User: The target is a DUF465 domain-containing protein from an Acidobacteriota bacterium.

Target sequence: MVPFRPGTPHQHCQADTARQGGGMATETQQLKNHLLQTDHGFRQLVEQHQELDTRLQVLAHQNYLSEMEQTEEVTLKKQKLQLKDQIQGILRRHRDPQTA

Starting nanobody, numbered sequentially: QVQLVESGGGLVQAGASLRLSCAASGSFFGLTVLPVGWYRQAPGKQRELVAAIDTILDEINYADSVKGRFTISRDRAKNMVYLQMNSLKPEDTAVYYCNFNLLRRGRLGESWGQGTQVTVSS

Here is the predicted structure of the unmutated complex.
Amino acid sequence: MVPFRPGTPHQHCQADTARQGGGMATETQQLKNHLLQTDHGFRQLVEQHQELDTRLQVLAHQNYLSEMEQTEEVTLKKQKLQLKDQIQGILRRHRDPQTA
Amino acid sequence: QVQLVESGGGLVQAGASLRLSCAASGSFFGLTVLPVGWYRQAPGKQRELVAAIDTILDEINYADSVKGRFTISRDRAKNMVYLQMNSLKPEDTAVYYCNFNLLRRGRLGESWGQGTQVTVSS
């Protein structure tokens, strides 16, 4: 059974319904934007992730891939997933801090 | 300098469909461009989230009022974001805005378009 998480019923989403306007994003997007403004390491992870995504988009639009490009595509997908996992880990830590 | 241009709005009858488009244009050198989503603002109301996309986490979120009727999507190669709006209702009447985050030299900026009017008559 998954325990009820304090972050799941975040009161800032409920108690501040009047804050739905003015460019308000989801709770996770608000945290991400905050970290993009304040945390250099987080920004670098996001920038690196987007660089890999851009290269993968180029490869995905080609009619066929060379053997080197096929290898590159697999490598970049793996690296992008590793960056995503790191980004998710940081966001999870801030969203559900350890209070042990 | 990057500008966002929304298009596809208009006046339609209740039950109709519209497809909104958001294109990012301008110079992208030195920029990381992150789509965020679509927001709307009705007269006298605060801007509210309609649909959010997170292309890093592969997550999509919709406001409850539009779930099942609206679909957000993107064209990754063109830096475009779309909002397919089906079964439109008068309460969907608003100016619709797309939103992108822009990273330059490690600093975050927001970019918003001027908006596109959607009017749904009963």

All structures and effects here are computed predictions, not measurements.

The first mutant carries Val36Gln, Asp58Glu and Leu108Val. Val36 grazes target Gln29, Asp58 forms a salt bridge with target Lys84, and Leu108 packs against target Asn33 and Gln37. How would the interaction change?

Advisor: It is predicted to strengthen, so this becomes the working design. The binder shifts, Glu58 keeps the bridge, and Val108 meets target Leu36 and Gln37. Gln36 hydrogen-bonds to target Gln29 and Asn33, which valine's side chain cannot do, though no substitution earns the credit alone.

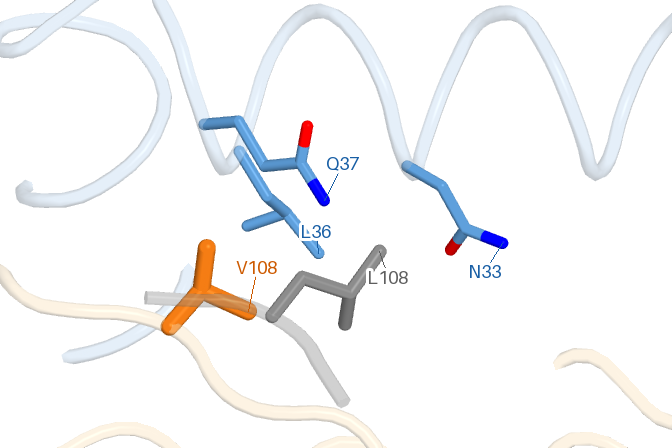
Leu108Val near target Asn33, Leu36 and Gln37, with the old side chain gray, the new orange and target residues blue. These views use one predicted model apiece and draw its polar contacts as dashes; the description keeps to bonds found in a majority of the models.

User: Is a mutant with Ile56Tyr, Leu57Gly and Asn101Asp predicted to bind weaker or stronger than the working design? Ile56 touches target Val46, His49 and Ile87, Leu57 target Gln88 and Leu91, and Asn101 hydrogen-bonds to target Asn33.

Advisor: Much weaker, by prediction, with no reliable pose. Enlarging one hydrophobic side chain and removing its neighbor may spoil the fit.

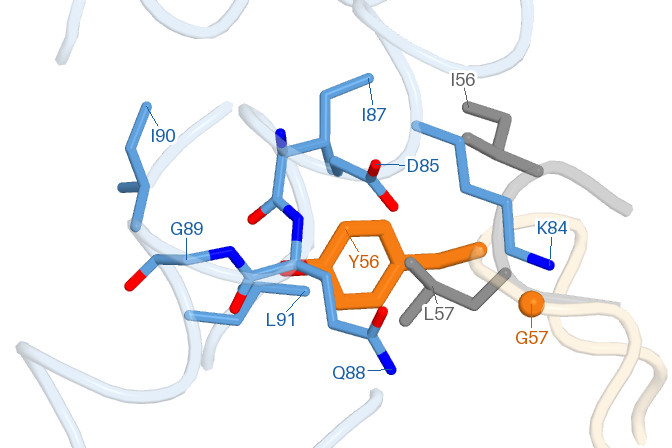
Ile56Tyr and Leu57Gly overlaid on the earlier pose, near target Ile87, Gln88 and Leu91.

User: What do Glu58Ile and Arg105Gly do to predicted affinity? Glu58 pairs with target Lys84, and Arg105 brushes target Glu47.

Advisor: They reduce predicted affinity. Both new residues only skim those partners, and the lost charge pair is the likely cost.

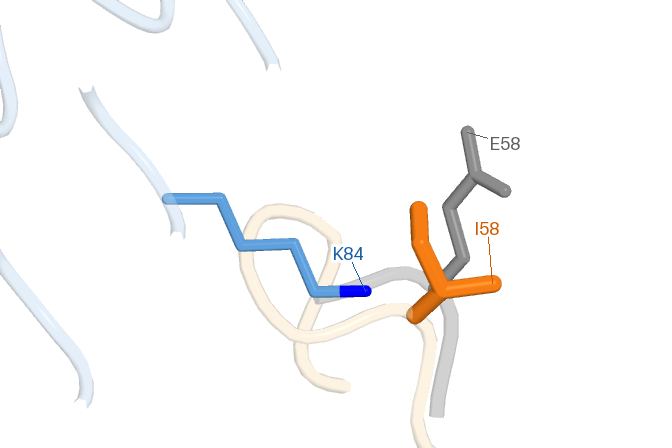
Glu58Ile beside target Lys84.

User: How would Leu57Phe, Leu103Asn and Arg105Asn change things? Leu57 rests on target Gln88 and Leu91, Leu103 on target Glu47, which Arg105 grazes.

Advisor: The modelled interaction weakens sharply. Phe57 adds target Lys84 and Ile87, but Asn103 loses steady contact and binder Glu58 loses its bridge. The ring may crowd that lysine.

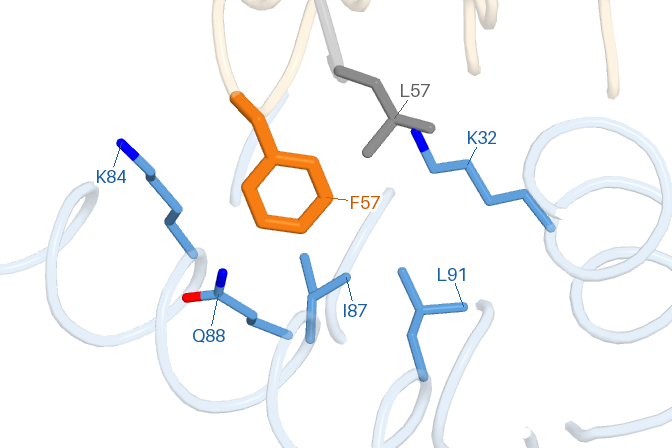
Leu57Phe among target Lys84, Ile87, Gln88 and Leu91.

User: Is predicted binding weaker or stronger with Leu57Met and Asn61Phe? Leu57 touches target Gln88 and Leu91, and Asn61 has no consistent partner.

Advisor: Weaker, the prediction says. Met57 trades target Leu91 for Lys84 and Ile87, and Phe61 reaches target Ala25. The accompanying shift costs binder Gln36 some contact with target Gln29, perhaps offsetting the additions.

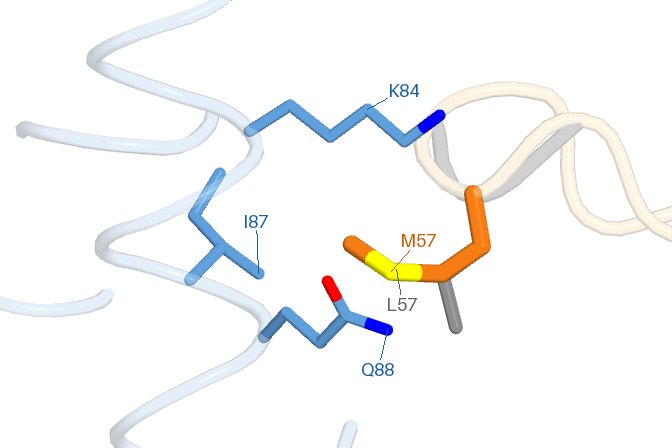
Leu57Met near target Lys84, Ile87 and Gln88.

User: What happens to computed affinity with Thr32Ile, Gln36Lys and Asn101Glu? Thr32 touches target Gln50, Gln36 bonds to target Gln29 and Asn33, and Asn101 to that asparagine too.

Advisor: Computed affinity falls. Ile32 adds target Glu47, but Lys36 finds no stable partner and Glu101 hardly reaches target Asn33. The missing hydrogen bonds may be responsible.

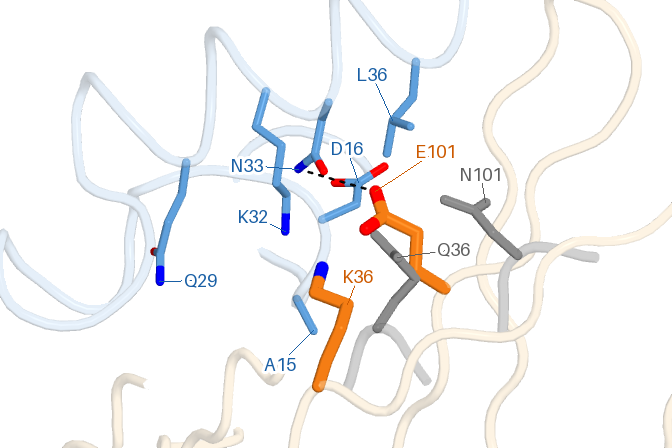
Gln36Lys and Asn101Glu near target Gln29, Lys32 and Asn33.

User: How would Val33Ile, Asp54Phe and Asn101Asp alter the interaction? Val33 skims target Gln50, Asp54 bridges to target Lys32, and Asn101 bonds to target Asn33.

Advisor: They are expected to weaken it greatly, and no trustworthy pose emerges. Phenylalanine cannot replace the salt bridge, which is one plausible cause.

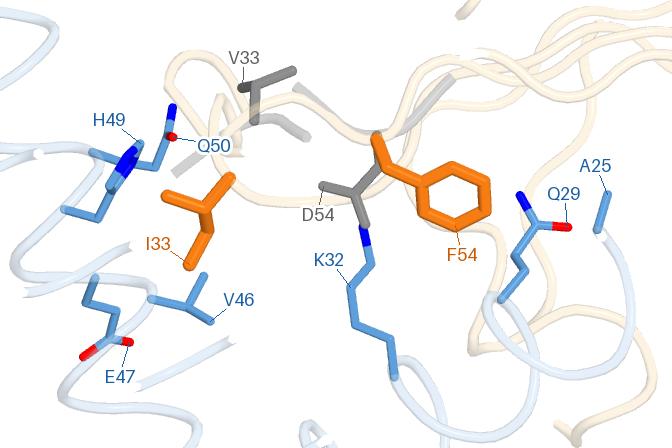
Asp54Phe and Val33Ile overlaid on the earlier pose, near target Lys32 and Gln50.

User: Is Leu34Tyr with Glu58Tyr expected to bind weaker or stronger? Leu34 lies against target Gln50, and Glu58 pairs with target Lys84.

Advisor: Far weaker in the model. Tyr34 adds target Val46 and Tyr58 leans on target Lys84 in a shifted pose. Packing apparently makes a poor replacement for the negative charge.

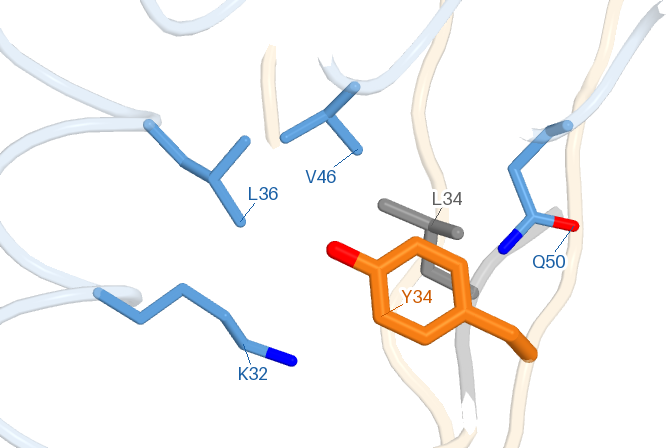
Leu34Tyr near target Leu36, Val46 and Gln50.

User: What do Thr32His and Ile56Asp do to modelled affinity? Thr32 contacts target Gln50, and Ile56 target Val46, His49 and Ile87.

Advisor: They lower predicted affinity. His32 keeps its partner, while Asp56 bridges to target Lys32 and hydrogen-bonds to target His49 and Gln50. It gives up target Val46 and Ile87, however, and the new bonds may not repay stripping water from a charge.

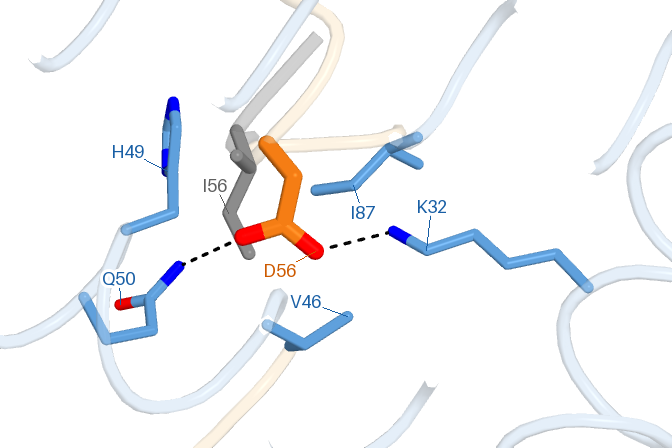
Ile56Asp among target Lys32, Val46, His49, Gln50 and Ile87.

User: How would Leu103Arg, Gly106Glu and Val108Thr affect the interaction? Leu103 touches target Glu47, Gly106 makes backbone hydrogen bonds with target Arg43 and Glu47, and Val108 covers target Leu36 and Gln37.

Advisor: It is predicted to weaken severely, with no dependable placement. Making this much of CDR3 polar may suit the target's Leu36 patch poorly.

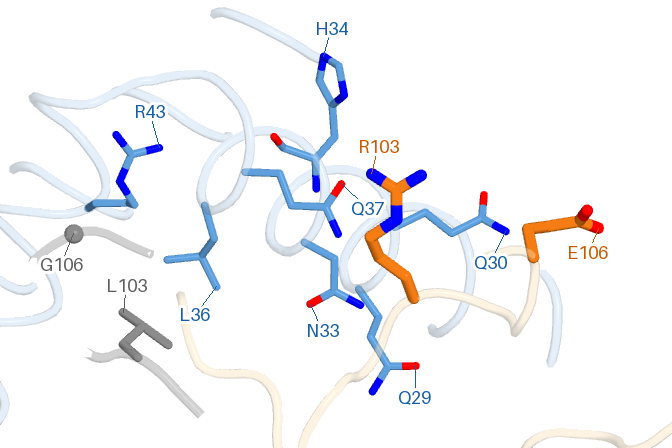
Leu103Arg and Gly106Glu overlaid on the earlier pose, near target Leu36, Gln37 and Arg43.

User: Is computed binding weaker or stronger with Asp54Phe, Asn101Pro and Val108Ile? The current residues engage target Lys32, Asn33, and Leu36 with Gln37, respectively.

Advisor: Much weaker, as modelled, and the pose is unresolved. Both Asp54Phe mutants fare this way, but both also change binder Asn101, so the blame cannot be separated.

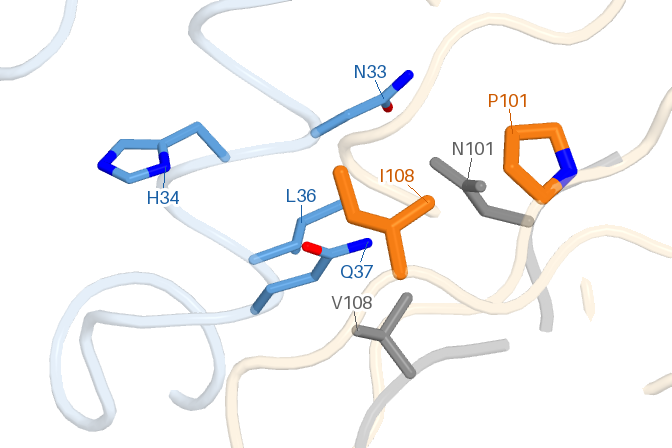
Val108Ile and Asn101Pro overlaid on the earlier pose, near target Asn33, Leu36 and Gln37.

User: What about expected affinity with Gln36Val, Arg104His and Gly106Ala? Gln36 bonds to target Gln29 and Asn33, Arg104 has no lasting contact, and Gly106 bonds to target Arg43 and Glu47.

Advisor: Predicted affinity drops. Ala106 packs against target Arg43, while Val36 and His104 hold nothing steadily. Undoing the glutamine's bonds may matter, although the whole binder also moves.

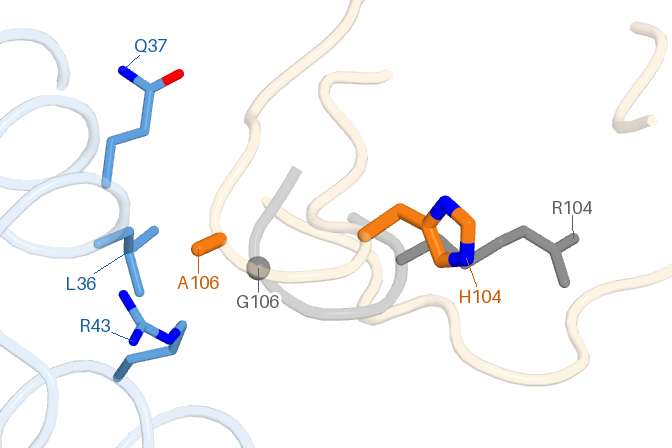
Gly106Ala and Arg104His near target Leu36, Gln37 and Arg43.

User: How would Gln36Glu and Glu110Asp change the interaction? Gln36 has those same bonds, and Glu110 has no regular partner.

Advisor: The modelled interaction weakens substantially. Asp110 stays unengaged, and Glu36 swaps the hydrogen bonds for a bridge to target Lys32. It may compete with binder Asp54, which loses its packing on that lysine.

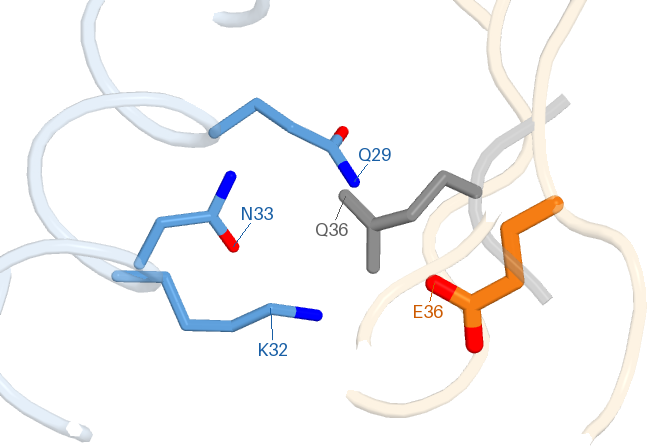
Gln36Glu near target Gln29, Lys32 and Asn33.

User: Is the mutant with Leu34Phe, Glu58Arg and Asn61Tyr predicted to bind weaker or stronger? Leu34 meets target Gln50, Glu58 bridges to target Lys84, and Asn61 is free.

Advisor: Far weaker, by prediction. Tyr61 reaches target Ala25, but Phe34 makes only glancing contacts and Arg58 scarcely meets target Lys84. Replacing attraction with like charge probably hurts.

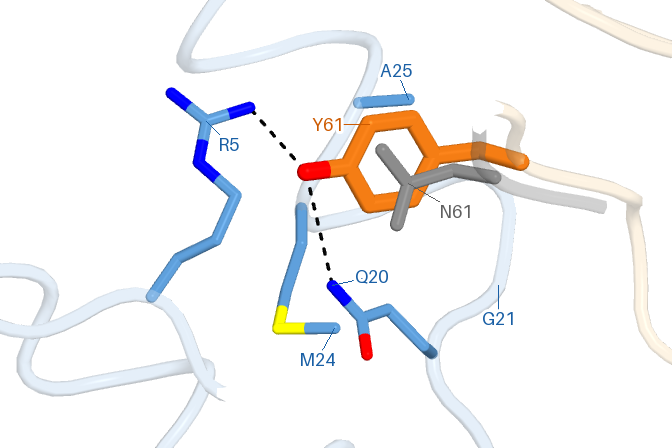
Asn61Tyr near target Met24 and Ala25.

User: What do Thr32Ile and Pro35Val do to computed affinity? Thr32 sits against target Gln50, while Pro35 makes no steady contact.

Advisor: They raise predicted affinity greatly, giving a new working design. Ile32 packs against target Glu47 and Gln50, and Val35 against target Gln29. As the pose shifts, binder Leu34 reaches target Leu36 and binder Glu58 gains a bridge to target Lys80, though binder Gln36 loses several contacts. Thr32Ile also appeared in a mutant predicted to be weaker, so context matters; removing proline may let CDR1 settle better.

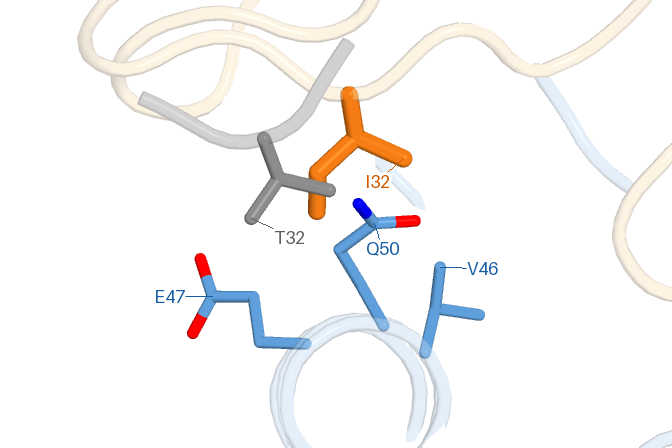
Thr32Ile near target Val46, Glu47 and Gln50.

User: How would Leu31Ile, Ile60Trp and Gly106Ala change the interaction? Leu31 and Ile60 lack stable partners, and Gly106 now skims target Leu36, Gln37 and Arg43.

Advisor: It strengthens in the model, and this mutant becomes the working design. Only Ala106 makes steady contact, with target Arg43. Its methyl may help here, but it also featured in a mutant modelled as weaker, and the contacts reveal no role for the other two.

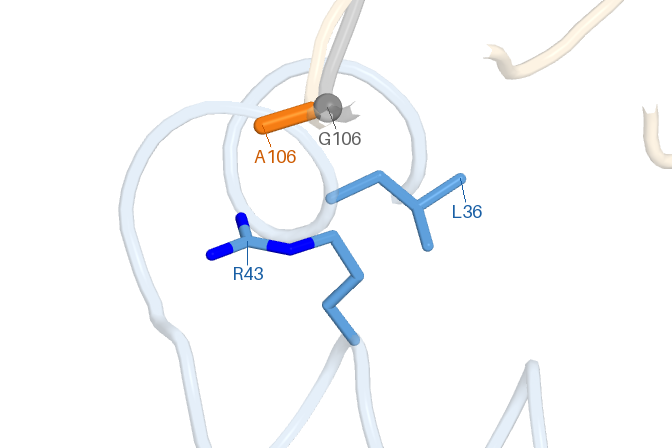
Gly106Ala near target Leu36 and Arg43.

User: Is modelled binding weaker or stronger with Arg107Pro and Val108Pro? Arg107 brushes target Gln37. Val108 packs against target Asn33, Leu36 and Gln37, with a backbone hydrogen bond to the last.

Advisor: Expected binding is much weaker. Pro107 still brushes its partner, but Pro108 loses target Leu36 and the hydrogen bond. Proline has no backbone NH, and two together may distort the loop.

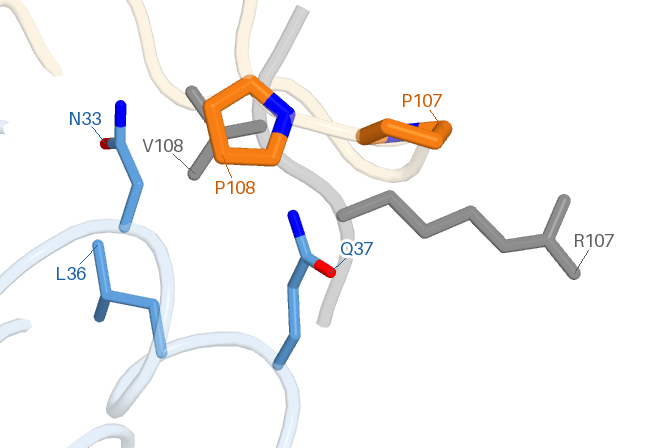
Val108Pro and Arg107Pro near target Asn33, Leu36 and Gln37.

User: What do Leu34Met, Asn101Trp and Leu103Trp do to expected affinity? Both leucines touch target Leu36, and Asn101 now just grazes target Asn33.

Advisor: They cut predicted affinity steeply. Met34 keeps its partner, Trp101 spreads over target Ala25, Gln29 and Asn33, and Trp103 adds target Arg43 and Glu47. The bulk seems to displace the binder, whose Asp54 and Val108 lose hydrogen bonds to target Gln29 and Gln37.

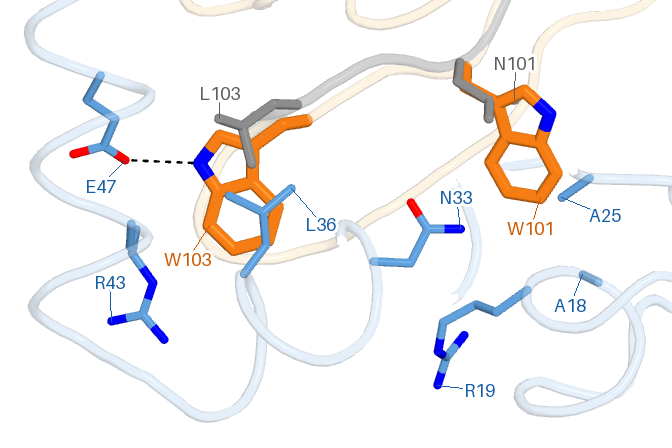
Asn101Trp and Leu103Trp near target Ala25, Asn33, Leu36, Arg43 and Glu47.

User: Which design comes out best, and what does this target want?

Advisor: The best carries Leu31Ile, Thr32Ile, Pro35Val, Val36Gln, Asp58Glu, Ile60Trp, Gly106Ala and Leu108Val. It is predicted to bind far better than the start, with a confidently modelled interface.

Final sequence: QVQLVESGGGLVQAGASLRLSCAASGSFFGIIVLVQGWYRQAPGKQRELVAAIDTILEEWNYADSVKGRFTISRDRAKNMVYLQMNSLKPEDTAVYYCNFNLLRRARVGESWGQGTQVTVSS

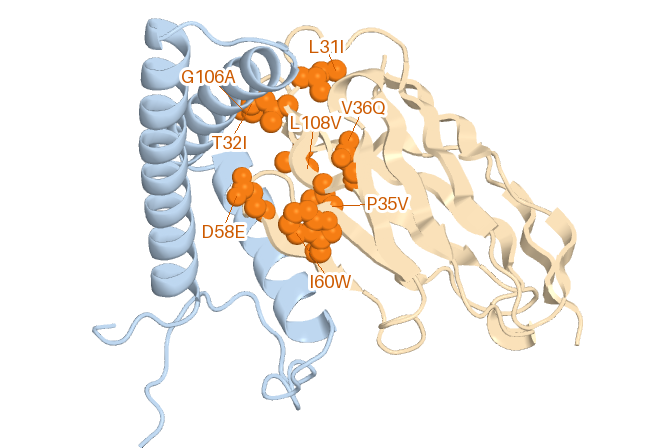
The final complex, with the target pale blue, the binder pale orange and side chains that differ from the start as orange spheres.

The predictions favor complementary charges: binder Asp54 for target Lys32, Glu58 for target Lys80 and Lys84, and framework Arg76 for target Asp53. Binder Arg76 and Ala77 also rest on target Gln57 and His61.

They favor modest aliphatic side chains for packing: binder Ile32 on target Glu47 and Gln50, Ile56 on target Val46, Leu57 on target Gln88 and Leu91, and Ala106 on target Arg43. Binder Leu34, Leu103 and Val108 gather around target Leu36. Glutamine is preferred at binder position 36, though its early bonds do not persist.

Since the substitutions came in groups, the cautions are inferences. The predictions disfavor removing the acids at binder positions 54 and 58, aromatic bulk at 34, 57, 101 or 103, charge at 56, and paired prolines at 107 and 108. Extra contacts seem to offer little when they displace existing ones.